A threonine, set in a strand between a glutamine and a leucine, offers its hydroxyl at the centre of this site on the protein TusB. Around it lie several more leucines and a rim of polar and charged side chains. Our binder is a nanobody. Nothing here has been assayed: structures and effects on binding alike are computed predictions.

Target sequence: MSTLHIFSKPLAYYDSTQLENIIKDTDKVLLVGDACYAAKQYMQLNDSLLLLLEDAHARAIKLSLGQTLINYDEFVALTLSTNQSITW

Starting nanobody: AVQLQASGGGFVQPGGSLRLSCAASGFTFSVQYFGWFRQAPGKEREFVSYISFIGGSTYYADSVKGRFTISRDNSKNTVYLQMNSLRAEDTATYYCAKVFYFSPSTGNPEYIYWGQGTQVTVSS

In silico complex, binder last:
């Protein structure tokens, strides 16, 4: 039913038209690694984003109100609570 | 714009109950951490309770455990704080908040966006 989408690269690496067709309103989007630098651009695909705490802090990401940080334990819990996960 | 509107405060006698509500708008409610905080006159704001969107996890300050219950209703974009067995020391302005980072293991929130407060007064 719901999917966790995990992105590790800047949004420009991917085909944004394909992403808009695949990512559903019931899905969740998590940014890890260097994808965190593109958080503002990713907001255009999903108006609420999750960022991995350690990766966002390491990159000094400035948060917007639509964004939330999760730690590793919460990441694990999130993968268990969604029907599937896709790493892009 | 993001809004967090707390309501449901009032006067109550010791031992009484109140239910606070916090209506949230301007972001996707279902992926947010929320908390309740309170501030008595002349004191710092203090943590009361929080609720995660992941697994329904909740945390409470020791001073309110067993008396207060936080909950959320994603269909109404609303967070609640049920306060039972109220005491004079619970008198404070209660604030709901969005928490950007929250450690469920320690209950230490960071980067807090504050909503409007509601007054709770517990007095004979």
């Amino acid at each position: 039913m719901s999917t966790l989408h995990i992105f590790s690269k800047p949004l420009a690496y991917y085909d944004s038209t394909q992403l808009e067709n695949i990512i559903k309103d019931t899905d969740k989007v998590l940014l890890v690694g260097d994808a965190c630098y593109a958080a503002k651009q990713y907001m255009q695909l999903n108006d609420s984003l999750l960022l991995l705490l350690e990766d966002a802090h390491a990159r000094a990401i400035k948060l917007s109100l639509g964004q939330t940080l999760i730690n590793y334990d919460e990441f694990v819990a999130l993968t268990l609570s969604t029907n599937q996960s896709i790493t892009w | 714009a993001v809004q967090l509107q707390a309501s449901g405060g009032g006067f109550v006698q010791p031992g009484g109950s109140l239910r606070l509500s916090c209506a949230a708008s301007g972001f996707t409610f279902s992926v947010q951490y929320f908390g309740w905080f309170r501030q008595a006159p002349g004191k710092e704001r203090e943590f009361v309770s929080y609720i995660s969107f992941i697994g329904g996890s909740t945390y409470y300050a020791d001073s309110v455990k067993g008396r207060f219950t936080i909950s959320r209703d994603n269909s109404k974009n609303t967070v609640y704080l049920q306060m039972n067995s109220l005491r004079a020391e619970d008198t404070a302005t209660y604030y709901c908040a969005k928490v950007f980072y929250f450690s469920p293991s320690t209950g230490n929130p960071e980067y807090i966006y504050w909503g409007q407060g509601t007054q709770v007064t517990v007095s004979s």

Numbering runs sequentially along each chain, following no antibody scheme. Every mutation is made in the binder, on the best design so far, which we call the incumbent.

Trial 1 is Phe27Pro/Thr28Ser/Phe100Gly. In CDR1, Phe27 grazes target Ser48 and Leu65, and Thr28 hydrogen-bonds to target Asp47 and Ser48. In CDR3, Phe100 lies against target Leu63, Ser64, Leu65 and Gln67, and its backbone pairs with that of target Leu69. What happens to predicted affinity when these mutations are introduced?

Result: Predicted affinity falls steeply, and we keep the starting design. No reliable pose emerges. Glycine removes the ring and loosens the backbone, a plausible cause, though the other mutations may contribute.

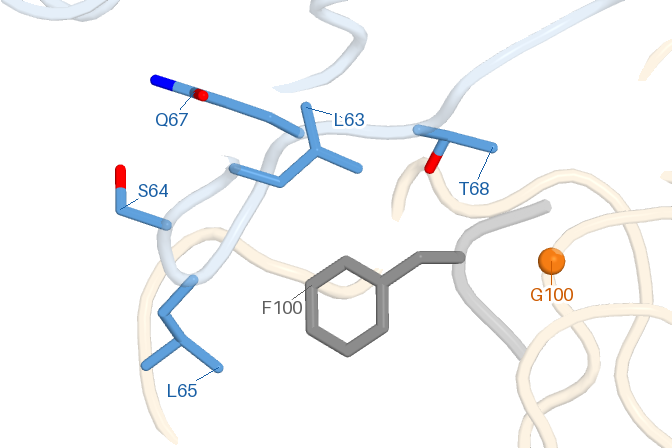
Phe100Gly near target Leu63, Ser64 and Leu65, with the old side chain gray, the new residue orange and target residues blue. Dashes in these pictures mark polar contacts in a single prediction; the discussion ignores those that don't recur across predictions.

Trial 2 changes only the ring resting on the target's Leu63 to Leu65 loop. Would Phe100Leu be a gain or a loss for predicted binding?

Result: A predicted loss, with no dependable placement of the binder. Leucine is still hydrophobic, which suggests that this loop needs the flat shape of the ring too.

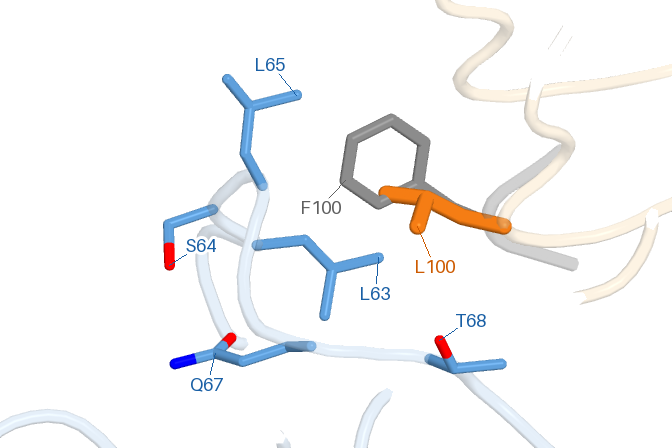
Phe100Leu beside target Leu63, Ser64, Leu65 and Gln67.

Trial 3 is Val31Ala/Tyr33Ser/Glu110Gly. Val31 touches target Lys28 and makes a backbone hydrogen bond to target Thr68. Tyr33 covers that threonine and bonds to the target's Glu74 and Leu69 backbone, while Glu110 brushes target His57. Compared with the incumbent, has modelled binding improved?

Result: No, modelled binding has declined, and the pose is uncertain. Serine probably cannot reach the tyrosine's partners, but its effect is not isolated.

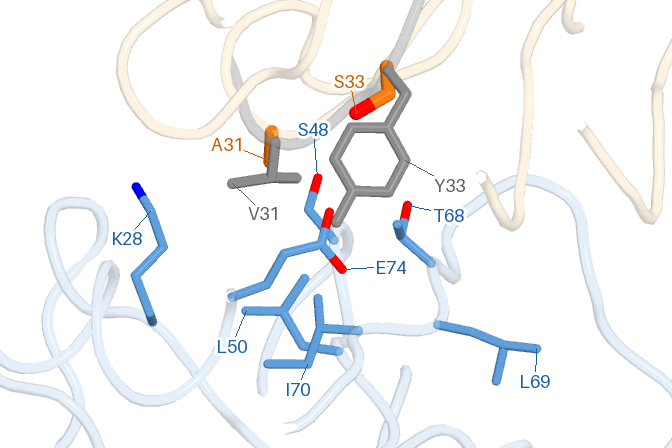
Val31Ala/Tyr33Ser with target Lys28, Thr68, Leu69 and Glu74.

Trial 4 is Tyr33Phe/Ile54Arg/Tyr101Trp. Tyr33 bonds to target Glu74, Ile54 in CDR2 leans on target Glu74 and Ala77, and Tyr101 rests on target Leu53 and Leu69. Would ordering this variant be expected to give us a better binder?

Result: No, a far worse one is predicted, without a trustworthy pose. The missing hydroxyl or crowding by either larger side chain could be responsible.

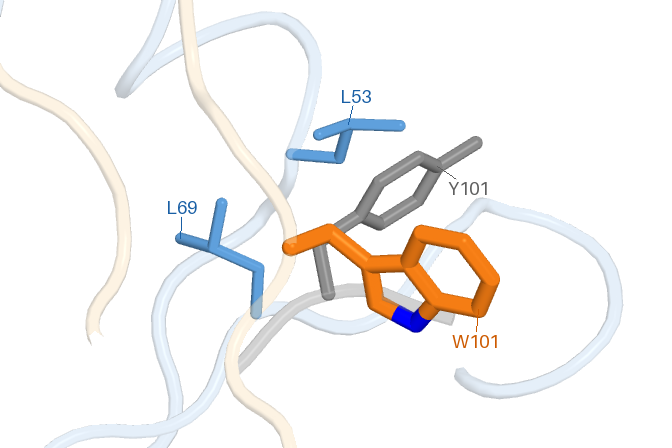
Tyr101Trp near target Leu53 and Leu69, with the variant laid onto the earlier design's pose.

Trial 5 is Thr28Asp/Phe53Met/Phe100Thr. Thr28 bonds to target Asp47 and Ser48, Phe53 meets target Leu50, and Phe100 covers the target loop around Ser64. Do these mutations reduce predicted binding?

Result: Yes, they reduce predicted binding greatly, leaving no clear pose. Besides the loss of two rings, an aspartate placed beside target Asp47 may bring repulsion.

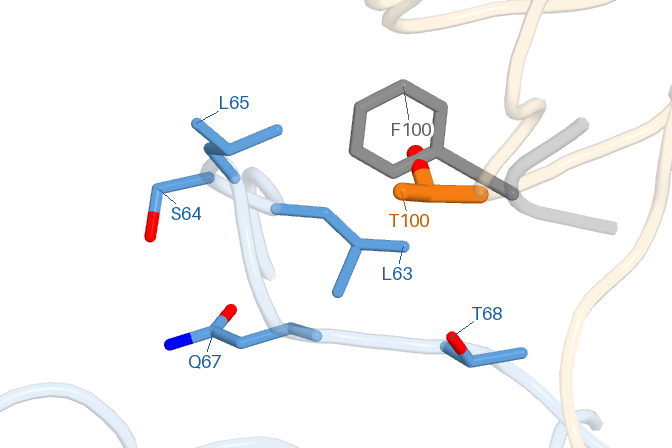
Phe100Thr facing target Leu63, Ser64 and Leu65.

Trial 6 is Val31Asn/Val99Leu/Tyr101Met. Val31 sits against target Lys28, Val99 has no lasting contact with the target, and Tyr101 lies on target Leu53 and Leu69. What happens to computed affinity?

Result: Computed affinity rises, and all three mutations enter the incumbent. Asn31 hydrogen-bonds to target Lys28 and to both side chain and backbone of target Ser48, and touches target Leu50. Met101 keeps the leucine contacts, Leu99 stays out of the interface, and binder Thr28 loses its backbone bond to target Ser48. An amide likely suits this polar rim better than valine, though the trial cannot assign credit.

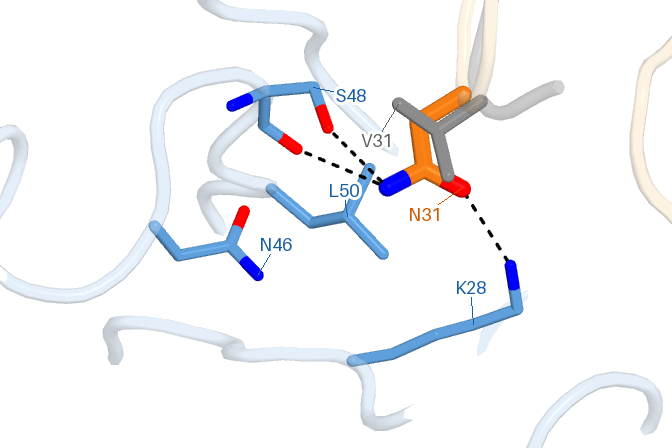
Val31Asn among target Lys28, Ser48 and Leu50.

Trial 7 concerns Tyr33, which in this incumbent lies over target Thr68 and bonds to target Glu74. Would Tyr33His be a gain or a loss for modelled binding?

Result: A modelled loss. His33 only skims target Thr68, Leu69 and Glu74, and binder Asn31 loses touch with target Leu50. In this setting, the shorter ring seems to give up the tyrosine's contacts without compensation.

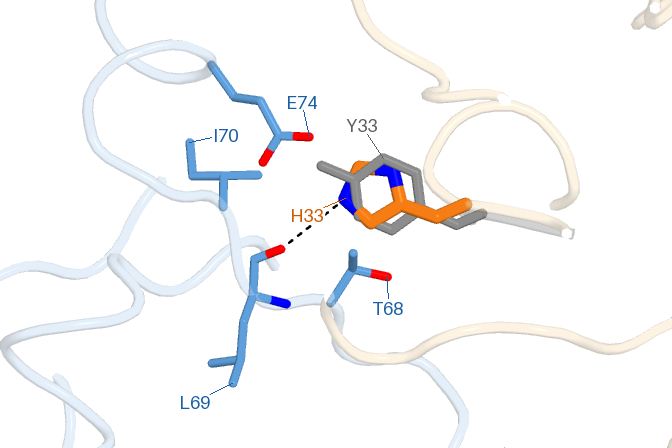
Tyr33His beside target Thr68, Leu69 and Glu74.

Trial 8 is Phe100Asn, replacing the ring that spans target Leu63, Ser64 and Leu65. Has this version improved on the incumbent's predicted binding?

Result: No, predicted binding has declined sharply, and the binder cannot be placed reliably. A small polar amide is presumably a poor partner for leucines.

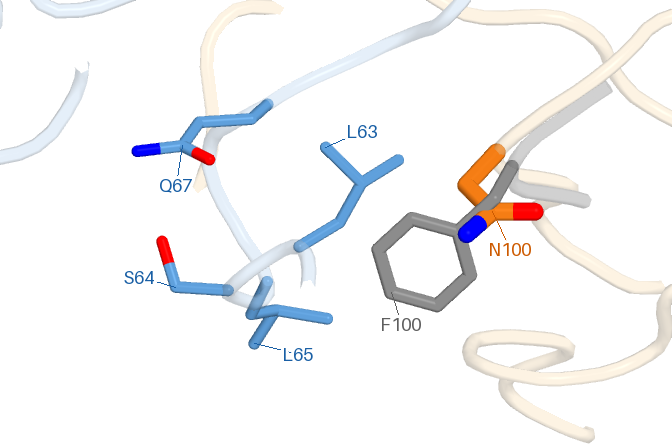
Phe100Asn with target Leu63, Ser64, Leu65 and Gln67.

Trial 9 is Tyr33Arg/Tyr111Thr/Tyr113Asp. Tyr33 engages target Thr68 and Glu74. In CDR3, Tyr111 grazes target His57 and Tyr113 rests on target Leu65. Should we expect a better binder if we order it?

Result: No, a worse binder is predicted, and the pose moves. Arg33 forms a salt bridge with target Glu74 and bonds to the target's Leu69 backbone. Binder Tyr50 and Ser52 also bond to that glutamate, and Phe53 meets target Thr68. However, Thr111 and Asp113 make no steady contact, Thr28 loses its bond to target Asp47 and its packing against target Ser48, and Asn31 lets go of target Lys28. These losses apparently outweigh the new salt bridge.

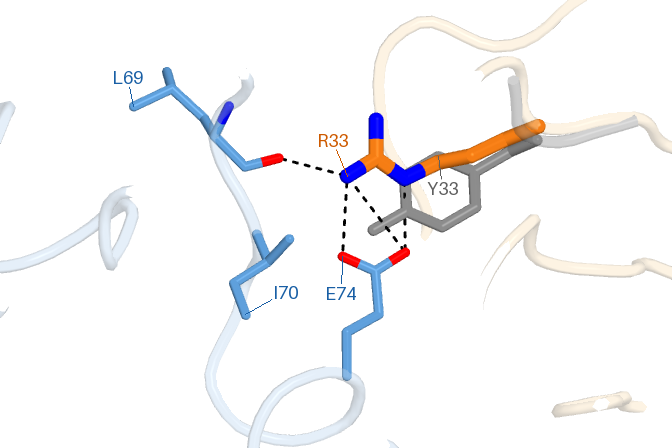
Tyr33Arg near target Leu69, Ile70 and Glu74, with the old binder laid onto the new pose.

Trial 10 turns to Lys98 in CDR3, which lies along target Leu65 and hydrogen-bonds to the target's Thr68 and Gln67 backbone. Does Lys98Ala reduce computed binding?

Result: Yes, computed binding drops a long way, with no credible pose. Lysine probably serves twice here, packing with its carbon chain and bonding with its amine, and alanine can do neither job.

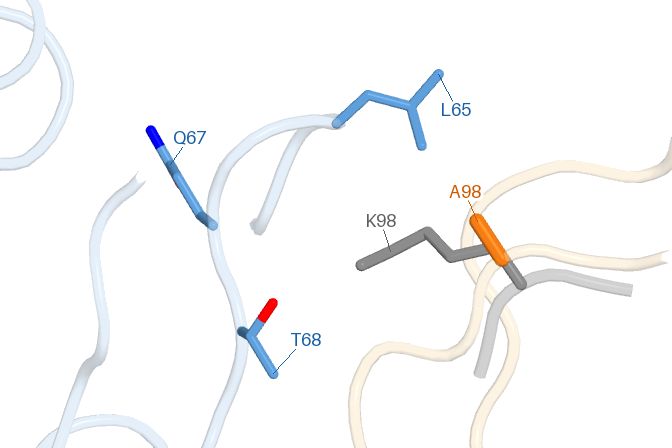
Lys98Ala beside target Leu65, Gln67 and Thr68.

Trial 11 is Asn31Asp/Gln32Tyr/Phe100Ile. Asn31 bonds to target Lys28 and Ser48, Gln32 bonds to target Thr68, and Phe100 lies across target Leu63 to Leu65. What do these mutations do to predicted affinity?

Result: Predicted affinity falls heavily, and the pose is unresolved. Aspartate lacks the amide's hydrogen-bond donor, tyrosine may crowd the strand, and isoleucine has no flat face; any could matter.

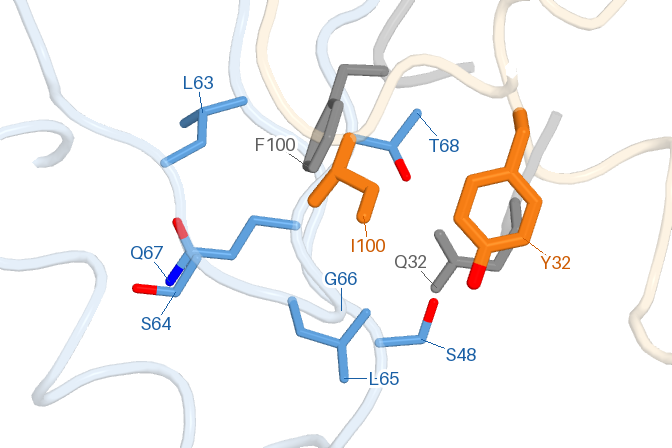
Gln32Tyr/Phe100Ile with target Ser48, Leu63, Leu65 and Thr68.

Trial 12 is Phe100Trp, at the residue that touches the same target loop and pairs with the target's Leu69 backbone. Would that be a predicted gain or loss?

Result: A large predicted loss, with no convincing pose. Being aromatic is apparently not enough, and the larger indole may not fit while the backbones stay paired.

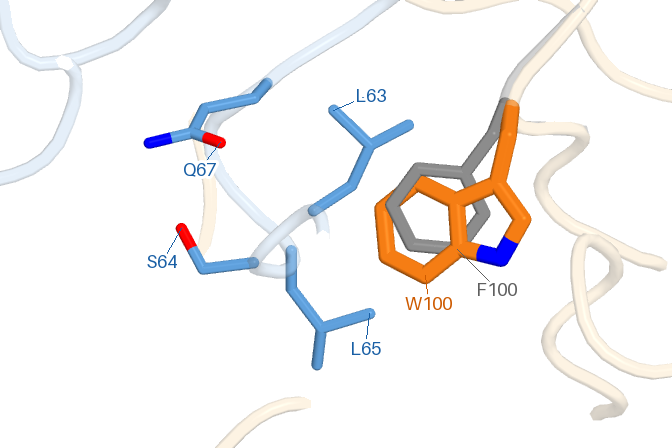
Phe100Trp facing target Leu63, Ser64 and Leu65.

Trial 13 is Phe100Thr/Tyr111His/Tyr113Phe. Phe100 and Tyr113 both contact target Leu65, while Tyr111 just reaches target His57. Set against the incumbent, has computed binding improved?

Result: No, computed binding has declined greatly, and placement is uncertain. Given the earlier trials, losing Phe100 is the likeliest cause, although it is not the only change.

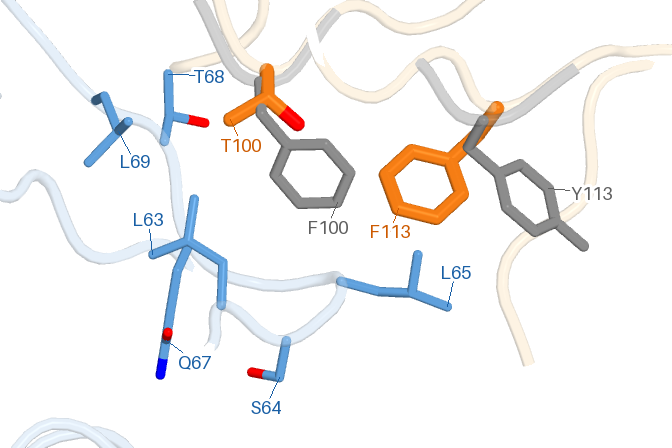
Phe100Thr/Tyr113Phe near target Leu63, Leu65 and Leu69.

Trial 14 is Met101Tyr, restoring the starting residue where methionine now lies on target Leu53 and Leu69. Would ordering it give us a better predicted binder?

Result: Yes, a better binder is predicted, and it becomes the incumbent. Tyr101 keeps both leucines and also touches and hydrogen-bonds to target Asn71, while binder Glu110 gains a bond to target His57. A ring with a polar tip seems to suit this mixed patch. The gain in trial 6 therefore probably comes from Val31Asn/Val99Leu, despite the methionine.

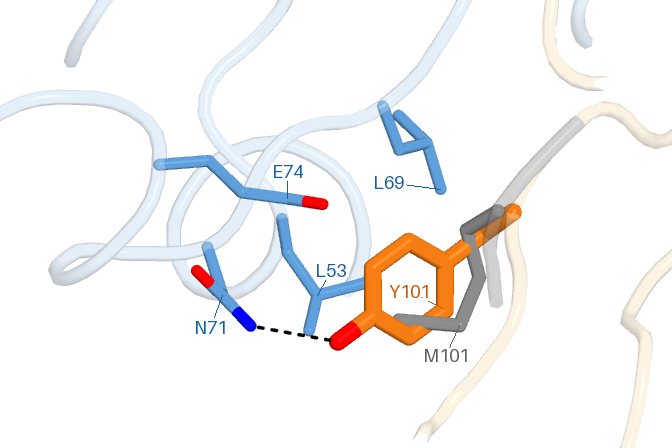
Met101Tyr among target Leu53, Leu69 and Asn71.

Trial 15 changes that tyrosine, now in contact with target Leu53, Leu69 and Asn71. Does Tyr101Asn reduce modelled binding?

Result: Yes, it reduces modelled binding. Asn101 scarcely reaches target Leu69, and the bond from binder Glu110 to target His57 disappears. Asparagine is likely too short and polar to cover the leucines.

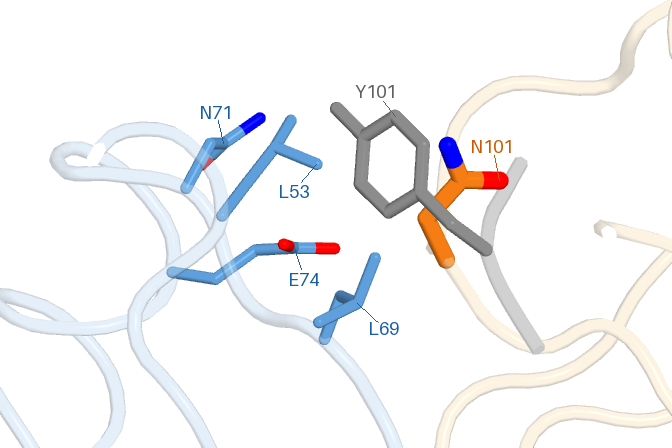
Tyr101Asn among target Leu53, Leu69 and Asn71.

Trial 16 is Ser30His/Phe53Val/Phe100Asn. Ser30 brushes target Ser48, Phe53 rests on target Leu50 and Ile70, and Phe100 covers target Leu63 to Leu65. What happens to expected affinity?

Result: Expected affinity falls sharply, with no reliable pose. Phe100Asn alone does similar harm in trial 8, so we learn little about its companions.

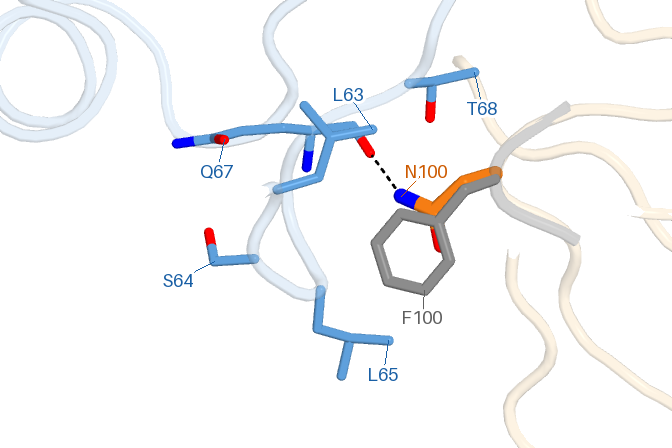
Phe100Asn beside target Leu63, Leu65, Gln67 and Thr68.

Trial 17 is Gln32Asn/Tyr33His/Tyr111Glu. Gln32 bonds to target Thr68. Tyr33 lies over that threonine and bonds to the target's Glu74 and Leu69 backbone, while Tyr111 has no steady contact. Would this be a gain or a loss for predicted binding?

Result: A large predicted gain, and all three mutations are kept. Asn32 still bonds to target Thr68, His33 retains the threonine and backbone contacts, and Glu111 grazes target Leu63. Binder Tyr50 and Ser52 take over bonding to target Glu74, and binder Ser30 bonds to target Lys28. Since Tyr33His alone is a loss in trial 7, context seems to matter. Shortening both neighbours may let CDR2 approach, but no single mutation can be credited, and the contacts reveal no role for Glu111.

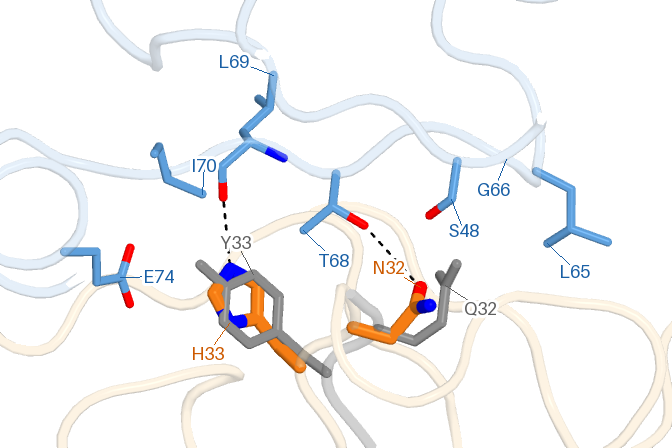
Gln32Asn/Tyr33His with target Thr68, Leu69 and Glu74.

This incumbent is the best design overall. It carries Val31Asn/Gln32Asn/Tyr33His/Val99Leu/Tyr111Glu and is predicted to bind far better than the start.

Final nanobody: AVQLQASGGGFVQPGGSLRLSCAASGFTFSNNHFGWFRQAPGKEREFVSYISFIGGSTYYADSVKGRFTISRDNSKNTVYLQMNSLRAEDTATYYCAKLFYFSPSTGNPEEIYWGQGTQVTVSS

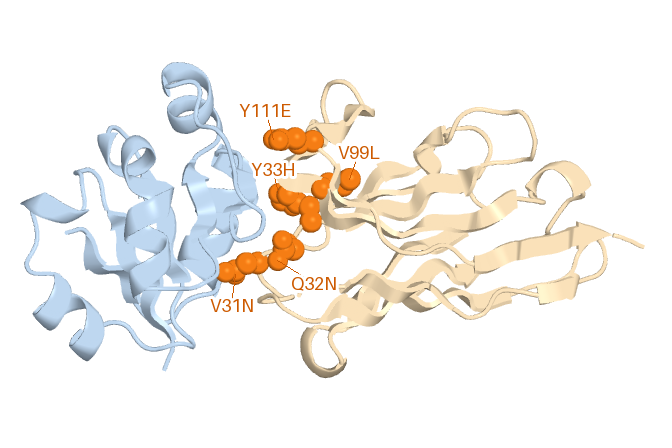
The whole final complex, with the target pale blue, the binder pale orange and side chains that differ from the start as orange spheres.

What, then, does TusB want from a binder? In CDR3, the predictions favor phenylalanine at position 100, lying on the target's Leu63 to Leu65 loop with its backbone paired to target Leu69. They favor a long donor, lysine, at 98 to reach target Gln67 and Thr68, and tyrosine at 101 to cover target Leu53 and Leu69 while bonding to target Asn71.

In CDR1 they favor compact polar side chains: Asn31 toward target Lys28 and Ser48, and Asn32 with His33 along target Thr68 and Leu69, each supported only in combination with other mutations. The favored design also offers CDR2 hydroxyls to target Glu74 and keeps the hydrophobic contacts of binder Phe53, Ile54 and Tyr113, though none of these is tested alone.

The predictions argue against smaller, polar or bulkier replacements for Phe100, against trimming Lys98, and against methionine or asparagine at 101. They also discourage histidine at 33 as a lone change, and a salt bridge to target Glu74 that comes with lost contacts across the rest of the site.